User: The target is an archaeal PAS domain-containing protein: MAKQESKTQHEELIKGVYEQLKEVLEESKQAIYIYYDDTHKICNQRFASLLGYKSVEEWSAVNKPFTEAFVNDESQEILVTTYRNAMEDKIGSDIEVSWKKKTGESVRTKVIMVPISHNGELLALHFISKI

The starting nanobody, numbered sequentially along its chain, is: AVQLQASGGGFVQPGGSLRLSCAASGFTFSDYVMGWFRQAPGKEREFVSAIIVIVDASYYADSVKGRFTISRDNSKNTVYLQMNSLRAEDTATYYCAATDVSEFSLRGGYDYWGQGTQVTVSS

This is the structural model for those sequences.
Amino acid sequence: MAKQESKTQHEELIKGVYEQLKEVLEESKQAIYIYYDDTHKICNQRFASLLGYKSVEEWSAVNKPFTEAFVNDESQEILVTTYRNAMEDKIGSDIEVSWKKKTGESVRTKVIMVPISHNGELLALHFISKI
Amino acid sequence: AVQLQASGGGFVQPGGSLRLSCAASGFTFSDYVMGWFRQAPGKEREFVSAIIVIVDASYYADSVKGRFTISRDNSKNTVYLQMNSLRAEDTATYYCAATDVSEFSLRGGYDYWGQGTQVTVSS
Repeated sequence: MAKQESKTQHEELIKGVYEQLKEVLEESKQAIYIYYDDTHKICNQRFASLLGYKSVEEWSAVNKPFTEAFVNDESQEILVTTYRNAMEDKIGSDIEVSWKKKTGESVRTKVIMVPISHNGELLALHFISKI
Repeated sequence: AVQLQASGGGFVQPGGSLRLSCAASGFTFSDYVMGWFRQAPGKEREFVSAIIVIVDASYYADSVKGRFTISRDNSKNTVYLQMNSLRAEDTATYYCAATDVSEFSLRGGYDYWGQGTQVTVSS
């Protein structure tokens, strides 16, 4: 019961964040994703397409560990370390990440990672652009 | 017309503090990224800090992390830069800038720029 209630609260969290950022996600010329945990994440269509997914819903539904699913080995440590530091310090930073597309192909991008708060919960907002 | 008015500069000793303000008008404040940049004589303008207004999310150049804090007051359409532990190398003209969040790069590409305010850190 507690796990189901917590899972439902996180689903409400991601919906609320989506509604707050809807215009940014839909109108931005950048690929964007927002990460709370491996099962509660959202992106815009540009990011889904960048990784070869047909839709935001298809990408969001992938429940594997994030780095296993989407990040090439050489970028996994830097992404996790940057994420951990950003959440602890509440300060954004930027890195380069090599992504693993659904097809198995790679794409390398710049990532600006910014911690955000919604209803007292901390999430990571990412802006993705070409190198 | 979009206007950005920076203020709060002055003289301060090393280790001191100043707070800069940038009052914005002429656009919907929450649609924007607001940034601070600085330029010392003979040097190129460099990024200092930015805030994504809609989510109150901040980003800093490495040289100022831990010393400077950017913040916003939505009721006044104003961003602030609290500068602590100031050093001689922080001496510069500080500029605020704004760009639409849908087309921004945090470090550059800002559409609108204010007049600068001078910060001088000297003993």

All structures and binding effects here come from prediction, not from laboratory measurement.

The first step is p.Ala57Leu, at a binder CDR2 alanine resting against target Val114. Determine whether binding rises.

Reply: No, predicted binding falls sharply. The variant has no reliable placement on the target, so its contacts are unknown. Leucine is probably too large for the space beside target Val114.

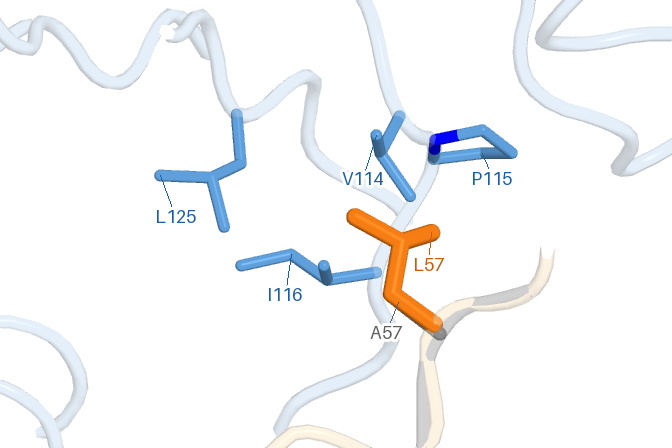
The p.Ala57Leu variant is overlaid on the earlier pose, with the old side chain gray, the new one orange, and target Val114, Pro115, Ile116 and Leu125 blue. The close-ups each come from a single predicted structure, whose polar contacts are dashed; the text follows the consensus of the predictions, so the two can differ.

User: Binder Tyr59, in CDR2, lies along target Gly92, Ser93 and Asp94, hydrogen-bonding to the last. Which binds more tightly, p.Tyr59Pro or the starting design?

Reply: The starting design is predicted to. The variant's binding position is uncertain. Proline may distort the backbone where neighboring binder Ser58 pairs with target Gly92.

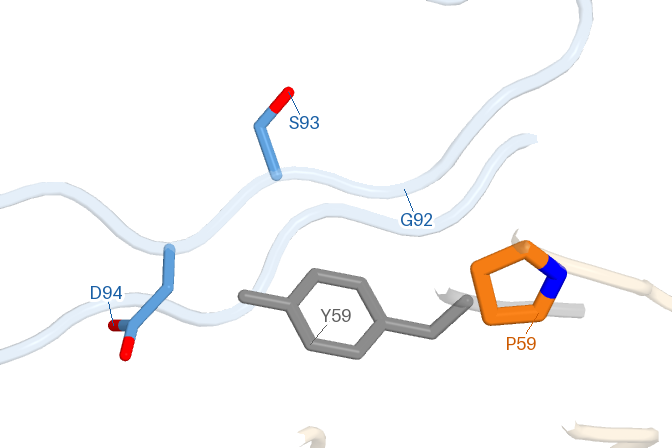
Here p.Tyr59Pro appears beside target Gly92, Ser93 and Asp94.

User: The backbone of binder Ile54, also in CDR2, hydrogen-bonds to target Gln20. How does binding shift, if at all, with p.Ile54Thr?

Reply: It shifts downward in the prediction. Threonine keeps that bond, so the contacts leave the drop unexplained.

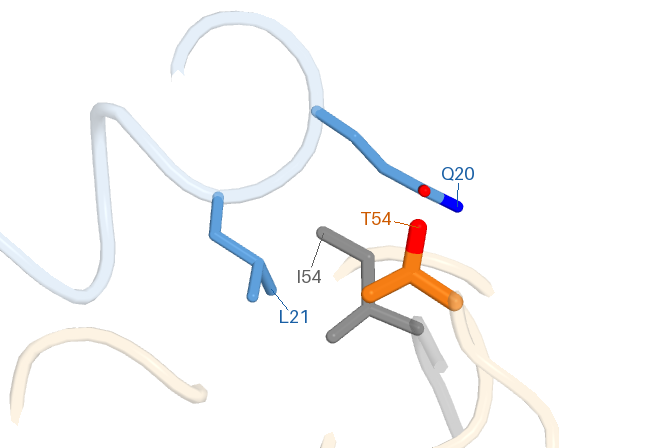
Target Gln20 and Leu21 are shown with p.Ile54Thr.

User: Binder Tyr59 contacts target Gly92 through Asp94, and binder Glu103, in CDR3, forms a salt bridge with target Lys29. Does p.Tyr59Arg + p.Glu103Val make a weaker binder?

Reply: Yes, a weaker one is predicted. Binder Arg59 touches target Gly92 and forms a salt bridge with Asp94, while binder Val103 only rests against target Lys29. Losing the original charge pair may matter, but either substitution could be responsible.

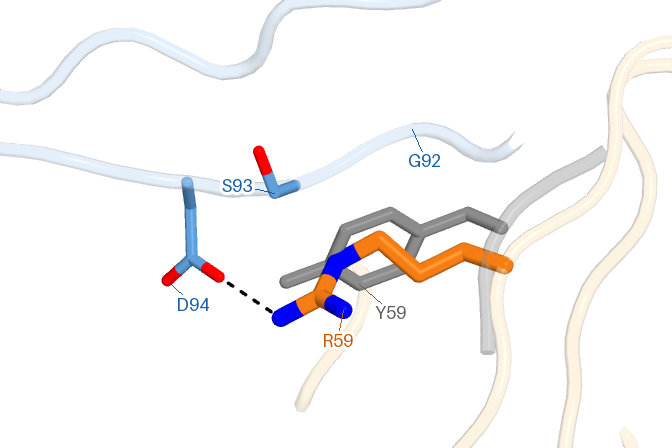
This view shows p.Tyr59Arg with target Gly92, Ser93 and Asp94.

User: Binder Leu106, in CDR3, leans on target Ile112. What would you expect from p.Leu106Ser?

Reply: Expect much stronger binding, making this the best design so far. Serine touches target Lys110 and Ile112 and hydrogen-bonds to Ser129 and, through its backbone, Gln30. Binder Asp31 also loses an unfavorable approach to target Glu23. These changes plausibly outweigh the loss of a hydrogen bond and a salt bridge to target Asp94.

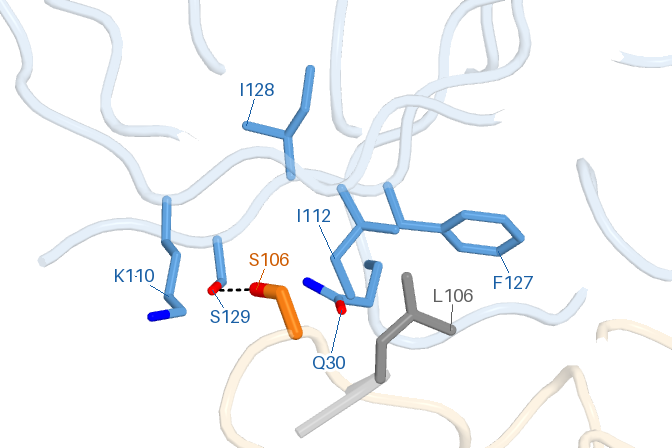
For p.Leu106Ser, the earlier binder is overlaid on the new pose near target Gln30, Lys110, Ile112 and Ser129.

User: Binder Tyr59 now touches target Gly92, Ser93, Ile112 and Val114, and binder Ser105, in CDR3, touches target Gln30. Determine whether binding rises after p.Tyr59Phe + p.Ser105Phe.

Reply: No, computed binding falls steeply. Binder Phe59 loses target Ser93, binder Phe105 only grazes target Ile112 and Ser129, and binder Ser106 loses its hydrogen bonds. A ring at 105 may displace the loop, though the substitutions are not separated.

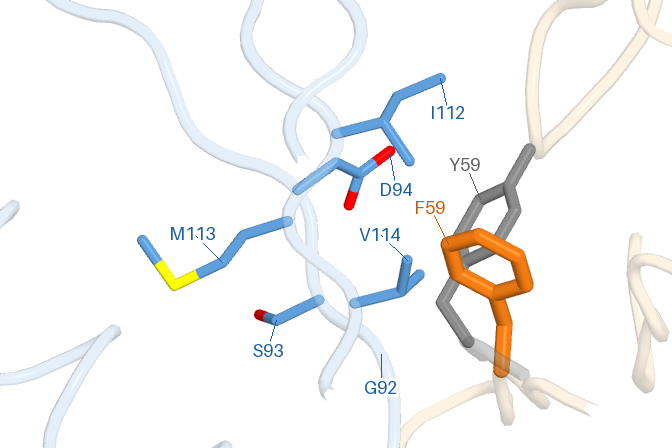
Here p.Tyr59Phe appears with target Gly92, Ser93, Ile112 and Val114.

User: In CDR3, binder Ser102 touches target Glu27 and pairs backbones with Lys29, while binder Ser106 bonds to target Gln30 and Ser129. Which binds more tightly, p.Ser102Leu + p.Ser106Leu or the best design so far?

Reply: The variant does, by prediction, and it carries forward. Binder Leu102 keeps the pairing, lies against target Val24, Glu27 and Ser28, and adds backbone bonds to Ser28 and Gln30. Binder Leu106 meets target Lys29, Gln30 and Ser129. Only Leu102 now differs from the starting binder, so it accounts for the gain over that design, probably by covering more of the target helix.

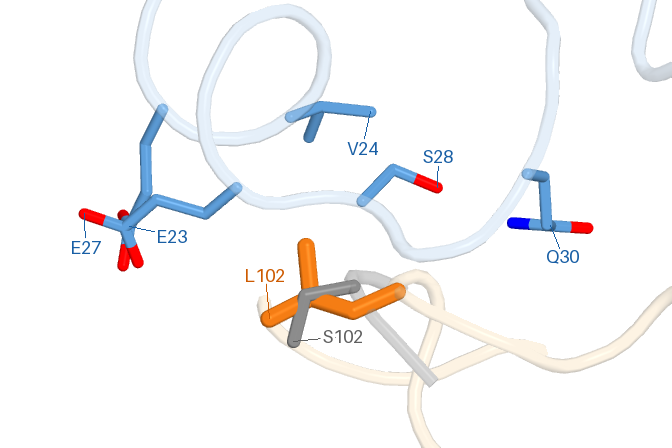
Target Val24, Glu27, Ser28 and Gln30 are drawn around p.Ser102Leu.

User: With binder Leu102 covering target Val24, Glu27 and Ser28, how does binding shift with p.Leu102Val?

Reply: Modelled binding shifts downward. Valine retains only the contact with target Glu27 and the pairing with Lys29. It seems too short to match leucine's reach.

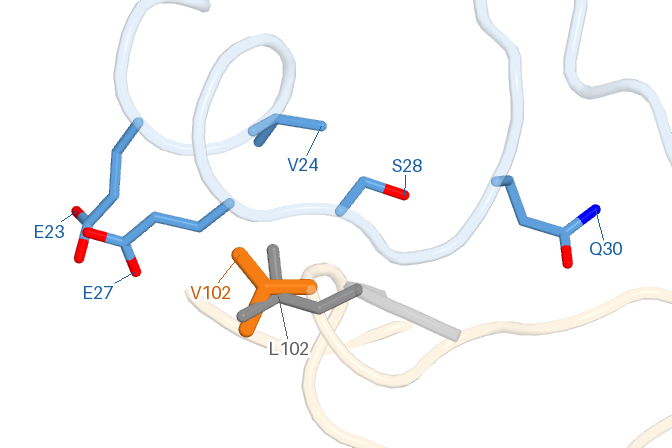
This view shows p.Leu102Val with target Val24, Glu27 and Ser28.

User: Binder Leu106 sits against target Lys29, Gln30 and Ser129. Does p.Leu106Ser weaken this design?

Reply: Not weaker, just about equivalent in the prediction, so leucine stays. Serine hydrogen-bonds to target Gln30, Lys110 and Ser129, but binder residues 101, 102 and 105 lose backbone bonds to that glutamine. With binder Leu102 present, the gains and losses apparently cancel.

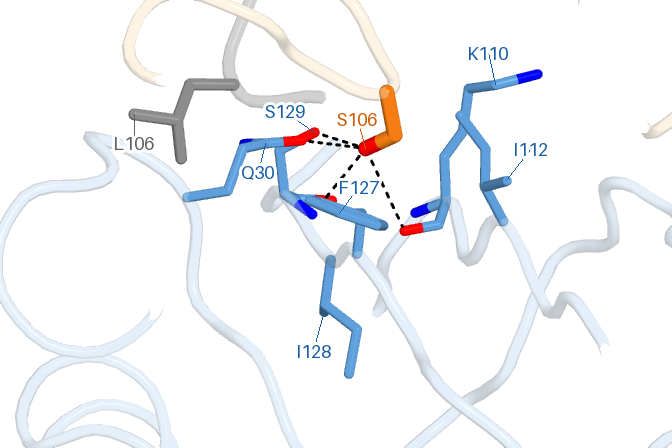
The earlier binder is overlaid on the p.Leu106Ser pose beside target Gln30, Lys110, Ile112 and Ser129.

User: The backbone of binder Val101, in CDR3, bonds to target Gln30, and binder Leu102 covers target Val24, Glu27 and Ser28. What would you expect from p.Val101Phe + p.Leu102Ser?

Reply: Expect weaker binding. Binder Phe101 reaches target Val24, but serine lacks leucine's packing, and binder Glu103 loses its salt bridge to target Lys29. Both substitutions may contribute.

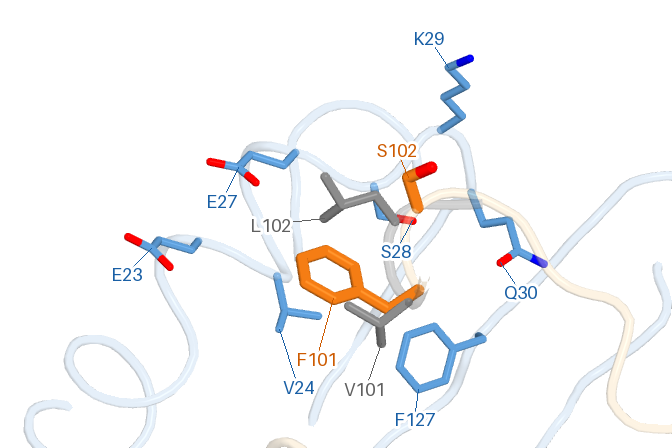
Here p.Val101Phe + p.Leu102Ser appears with target Val24, Glu27, Ser28, Lys29 and Phe127.

User: Binder Ser58, in CDR2, pairs backbones with target Gly92. Determine whether binding rises after p.Ser58Phe.

Reply: No, it is predicted to fall. The pairing survives and the ring gains no contact. Binder Leu102 loses its hold on target Ser28, but the local contacts offer no clear cause.

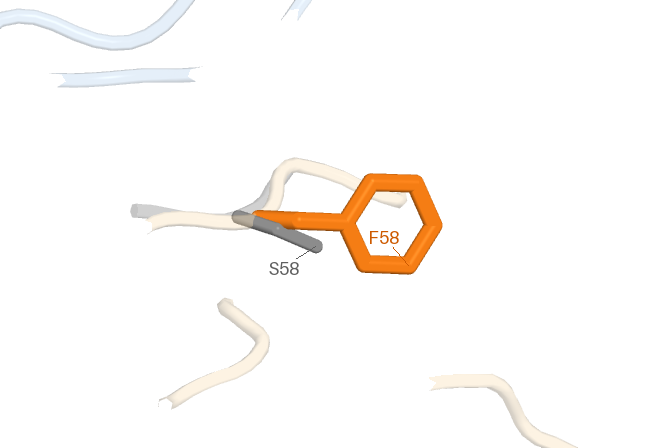
The p.Ser58Phe close-up has no target residue near enough to draw.

User: Binder Val101 bonds to target Gln30, and binder Leu106 touches target Lys29, Gln30 and Ser129. Which binds more tightly, p.Val101Phe + p.Leu106Ser or the best design so far?

Reply: The best design so far is predicted to. Binder Phe101 meets target Val24 and Phe127, and binder Ser106 bonds to target Gln30 and Ser129, but binder Leu102 leaves target Ser28. Since the serine alone is about neutral, phenylalanine is the likelier cause.

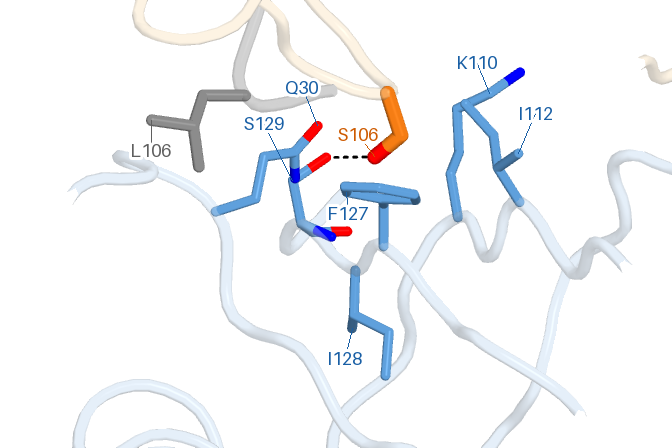
Target Gln30, Ile112 and Ser129 accompany p.Leu106Ser, with the earlier binder overlaid on the new pose.

User: Binder Leu102 covers target Val24, Glu27 and Ser28, and binder Leu106 meets target Lys29, Gln30 and Ser129. How does binding shift with p.Leu102Ala + p.Leu106Tyr?

Reply: The computed shift is downward. Alanine loses target Val24 and Ser28, while tyrosine lies against target Lys110, Ile112 and Ser129. Lost reach at binder position 102 would fit the valine result, though tyrosine may also contribute.

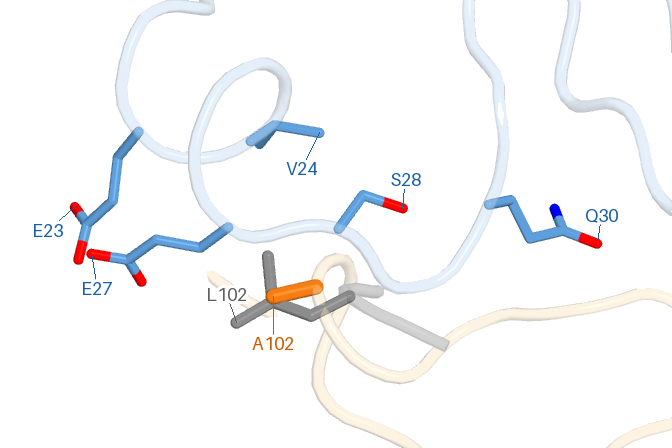
This view shows p.Leu102Ala with target Val24, Glu27 and Ser28.

User: Binder Val101 has just its backbone bond to target Gln30. Does p.Val101Phe alone make a weaker binder?

Reply: Yes, far weaker by prediction. The ring contacts target Val24 and Phe127, and the backbone bond switches to target Ser28. Binder Tyr59 also loses target Ile112 and Val114, suggesting that the bulk changes how the nanobody sits.

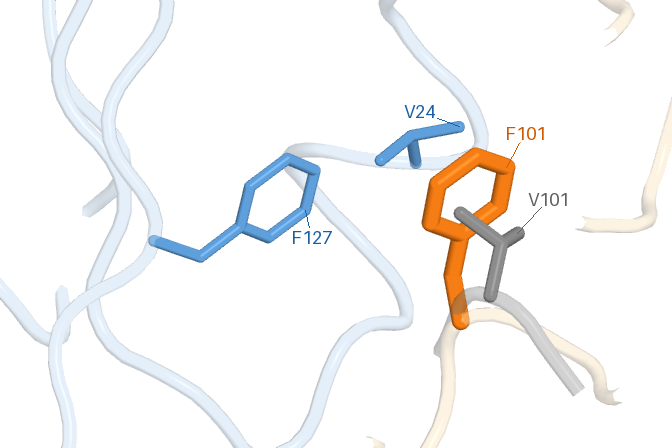
Target Val24 and Phe127 are drawn beside p.Val101Phe.

User: What would you expect from p.Val101Leu, at the same valine bonded to target Gln30?

Reply: Expect weaker binding. Leucine touches target Val24 and Phe127 but loses that bond, and binder Leu102 loses backbone bonds to target Ser28 and Gln30. A larger side chain here probably nudges the loop out of place.

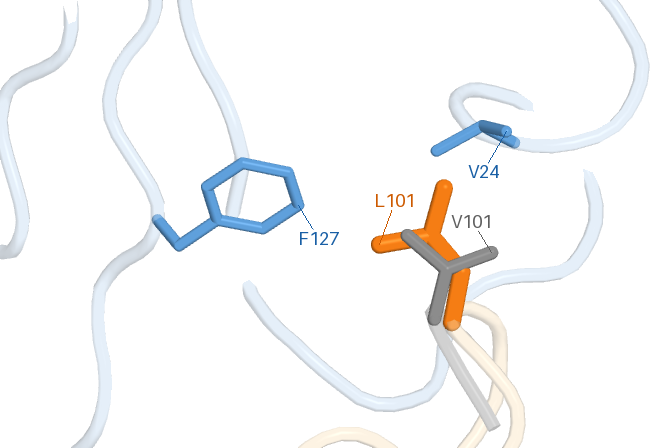
Here p.Val101Leu appears with target Val24 and Phe127.

User: Binder Tyr59 rests on target Gly92, Ser93, Ile112 and Val114. Determine whether binding rises after p.Tyr59Val.

Reply: Yes, predicted binding rises, and this becomes the best design so far. Valine touches only target Gly92, but binder Val55 gains target Leu125, binder Leu106 gains target Asp94, and binder Phe104 adds a backbone bond to target Gln30. Some other hydrogen bonds disappear. A compact, strand-favoring residue may let the surrounding interface settle better.

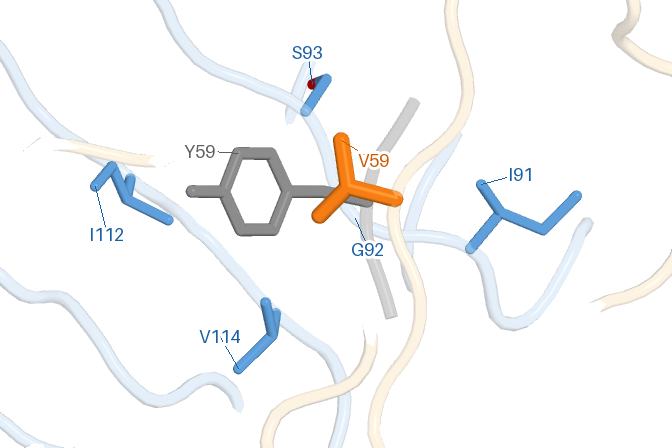
This view shows p.Tyr59Val with target Gly92, Ser93, Ile112 and Val114.

User: Binder Leu102 still covers target Val24, Glu27 and Ser28, and binder Glu103 rests against target Lys29. Which binds more tightly, p.Leu102Ala + p.Glu103Asp or the best design so far?

Reply: The best design so far, by a wide predicted margin. Alanine keeps the backbone bonds but loses leucine's packing, while aspartate still touches target Lys29. The lost packing is a plausible cause, although this step does not isolate it.

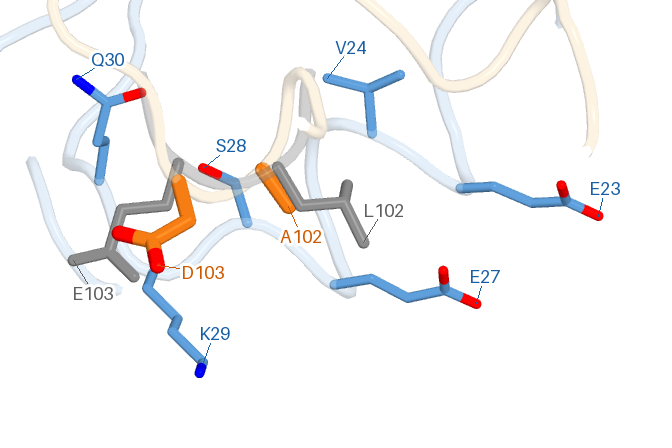
Target Val24, Glu27, Ser28 and Lys29 are shown with p.Leu102Ala + p.Glu103Asp.

User: Which design is best overall?

Reply: It carries p.Tyr59Val + p.Ser102Leu and is predicted to bind far better than the start: AVQLQASGGGFVQPGGSLRLSCAASGFTFSDYVMGWFRQAPGKEREFVSAIIVIVDASVYADSVKGRFTISRDNSKNTVYLQMNSLRAEDTATYYCAATDVLEFSLRGGYDYWGQGTQVTVSS

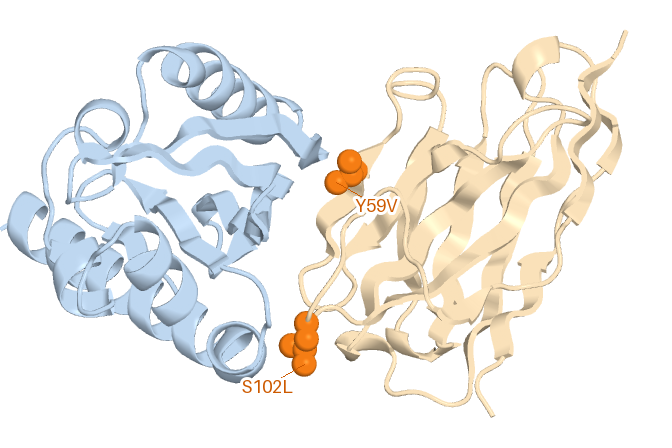
The whole complex shows the target in pale blue and the binder in pale orange, with the p.Tyr59Val and p.Ser102Leu side chains as orange spheres.

User: What does this target want from a binder?

Reply: The predictions favor hydrophobic contacts held in place by backbone pairing. Binder Ile52, Ile54, Val55 and Ala57 cover a patch formed by target Leu21, Val114, Ile116, Leu125 and Phe127. Beside them, binder Ser58 pairs with target Gly92, and binder Tyr60 rests on target Ile91. Valine does best among the residues tried at binder position 59.

In CDR3, they favor leucine at 102, long enough to cover target Val24, Glu27 and Ser28 while pairing backbones with Lys29. Binder Phe104 supplies an aromatic contact with target Ile112 and Phe127, and binder Arg107 a positive partner for target Asp94. With leucine at 102, binder position 106 accepts leucine or serine.

On the binder, the predictions disfavor extra bulk at 57, 58 and 101, threonine at 54, proline at 59, and side chains shorter than leucine at 102.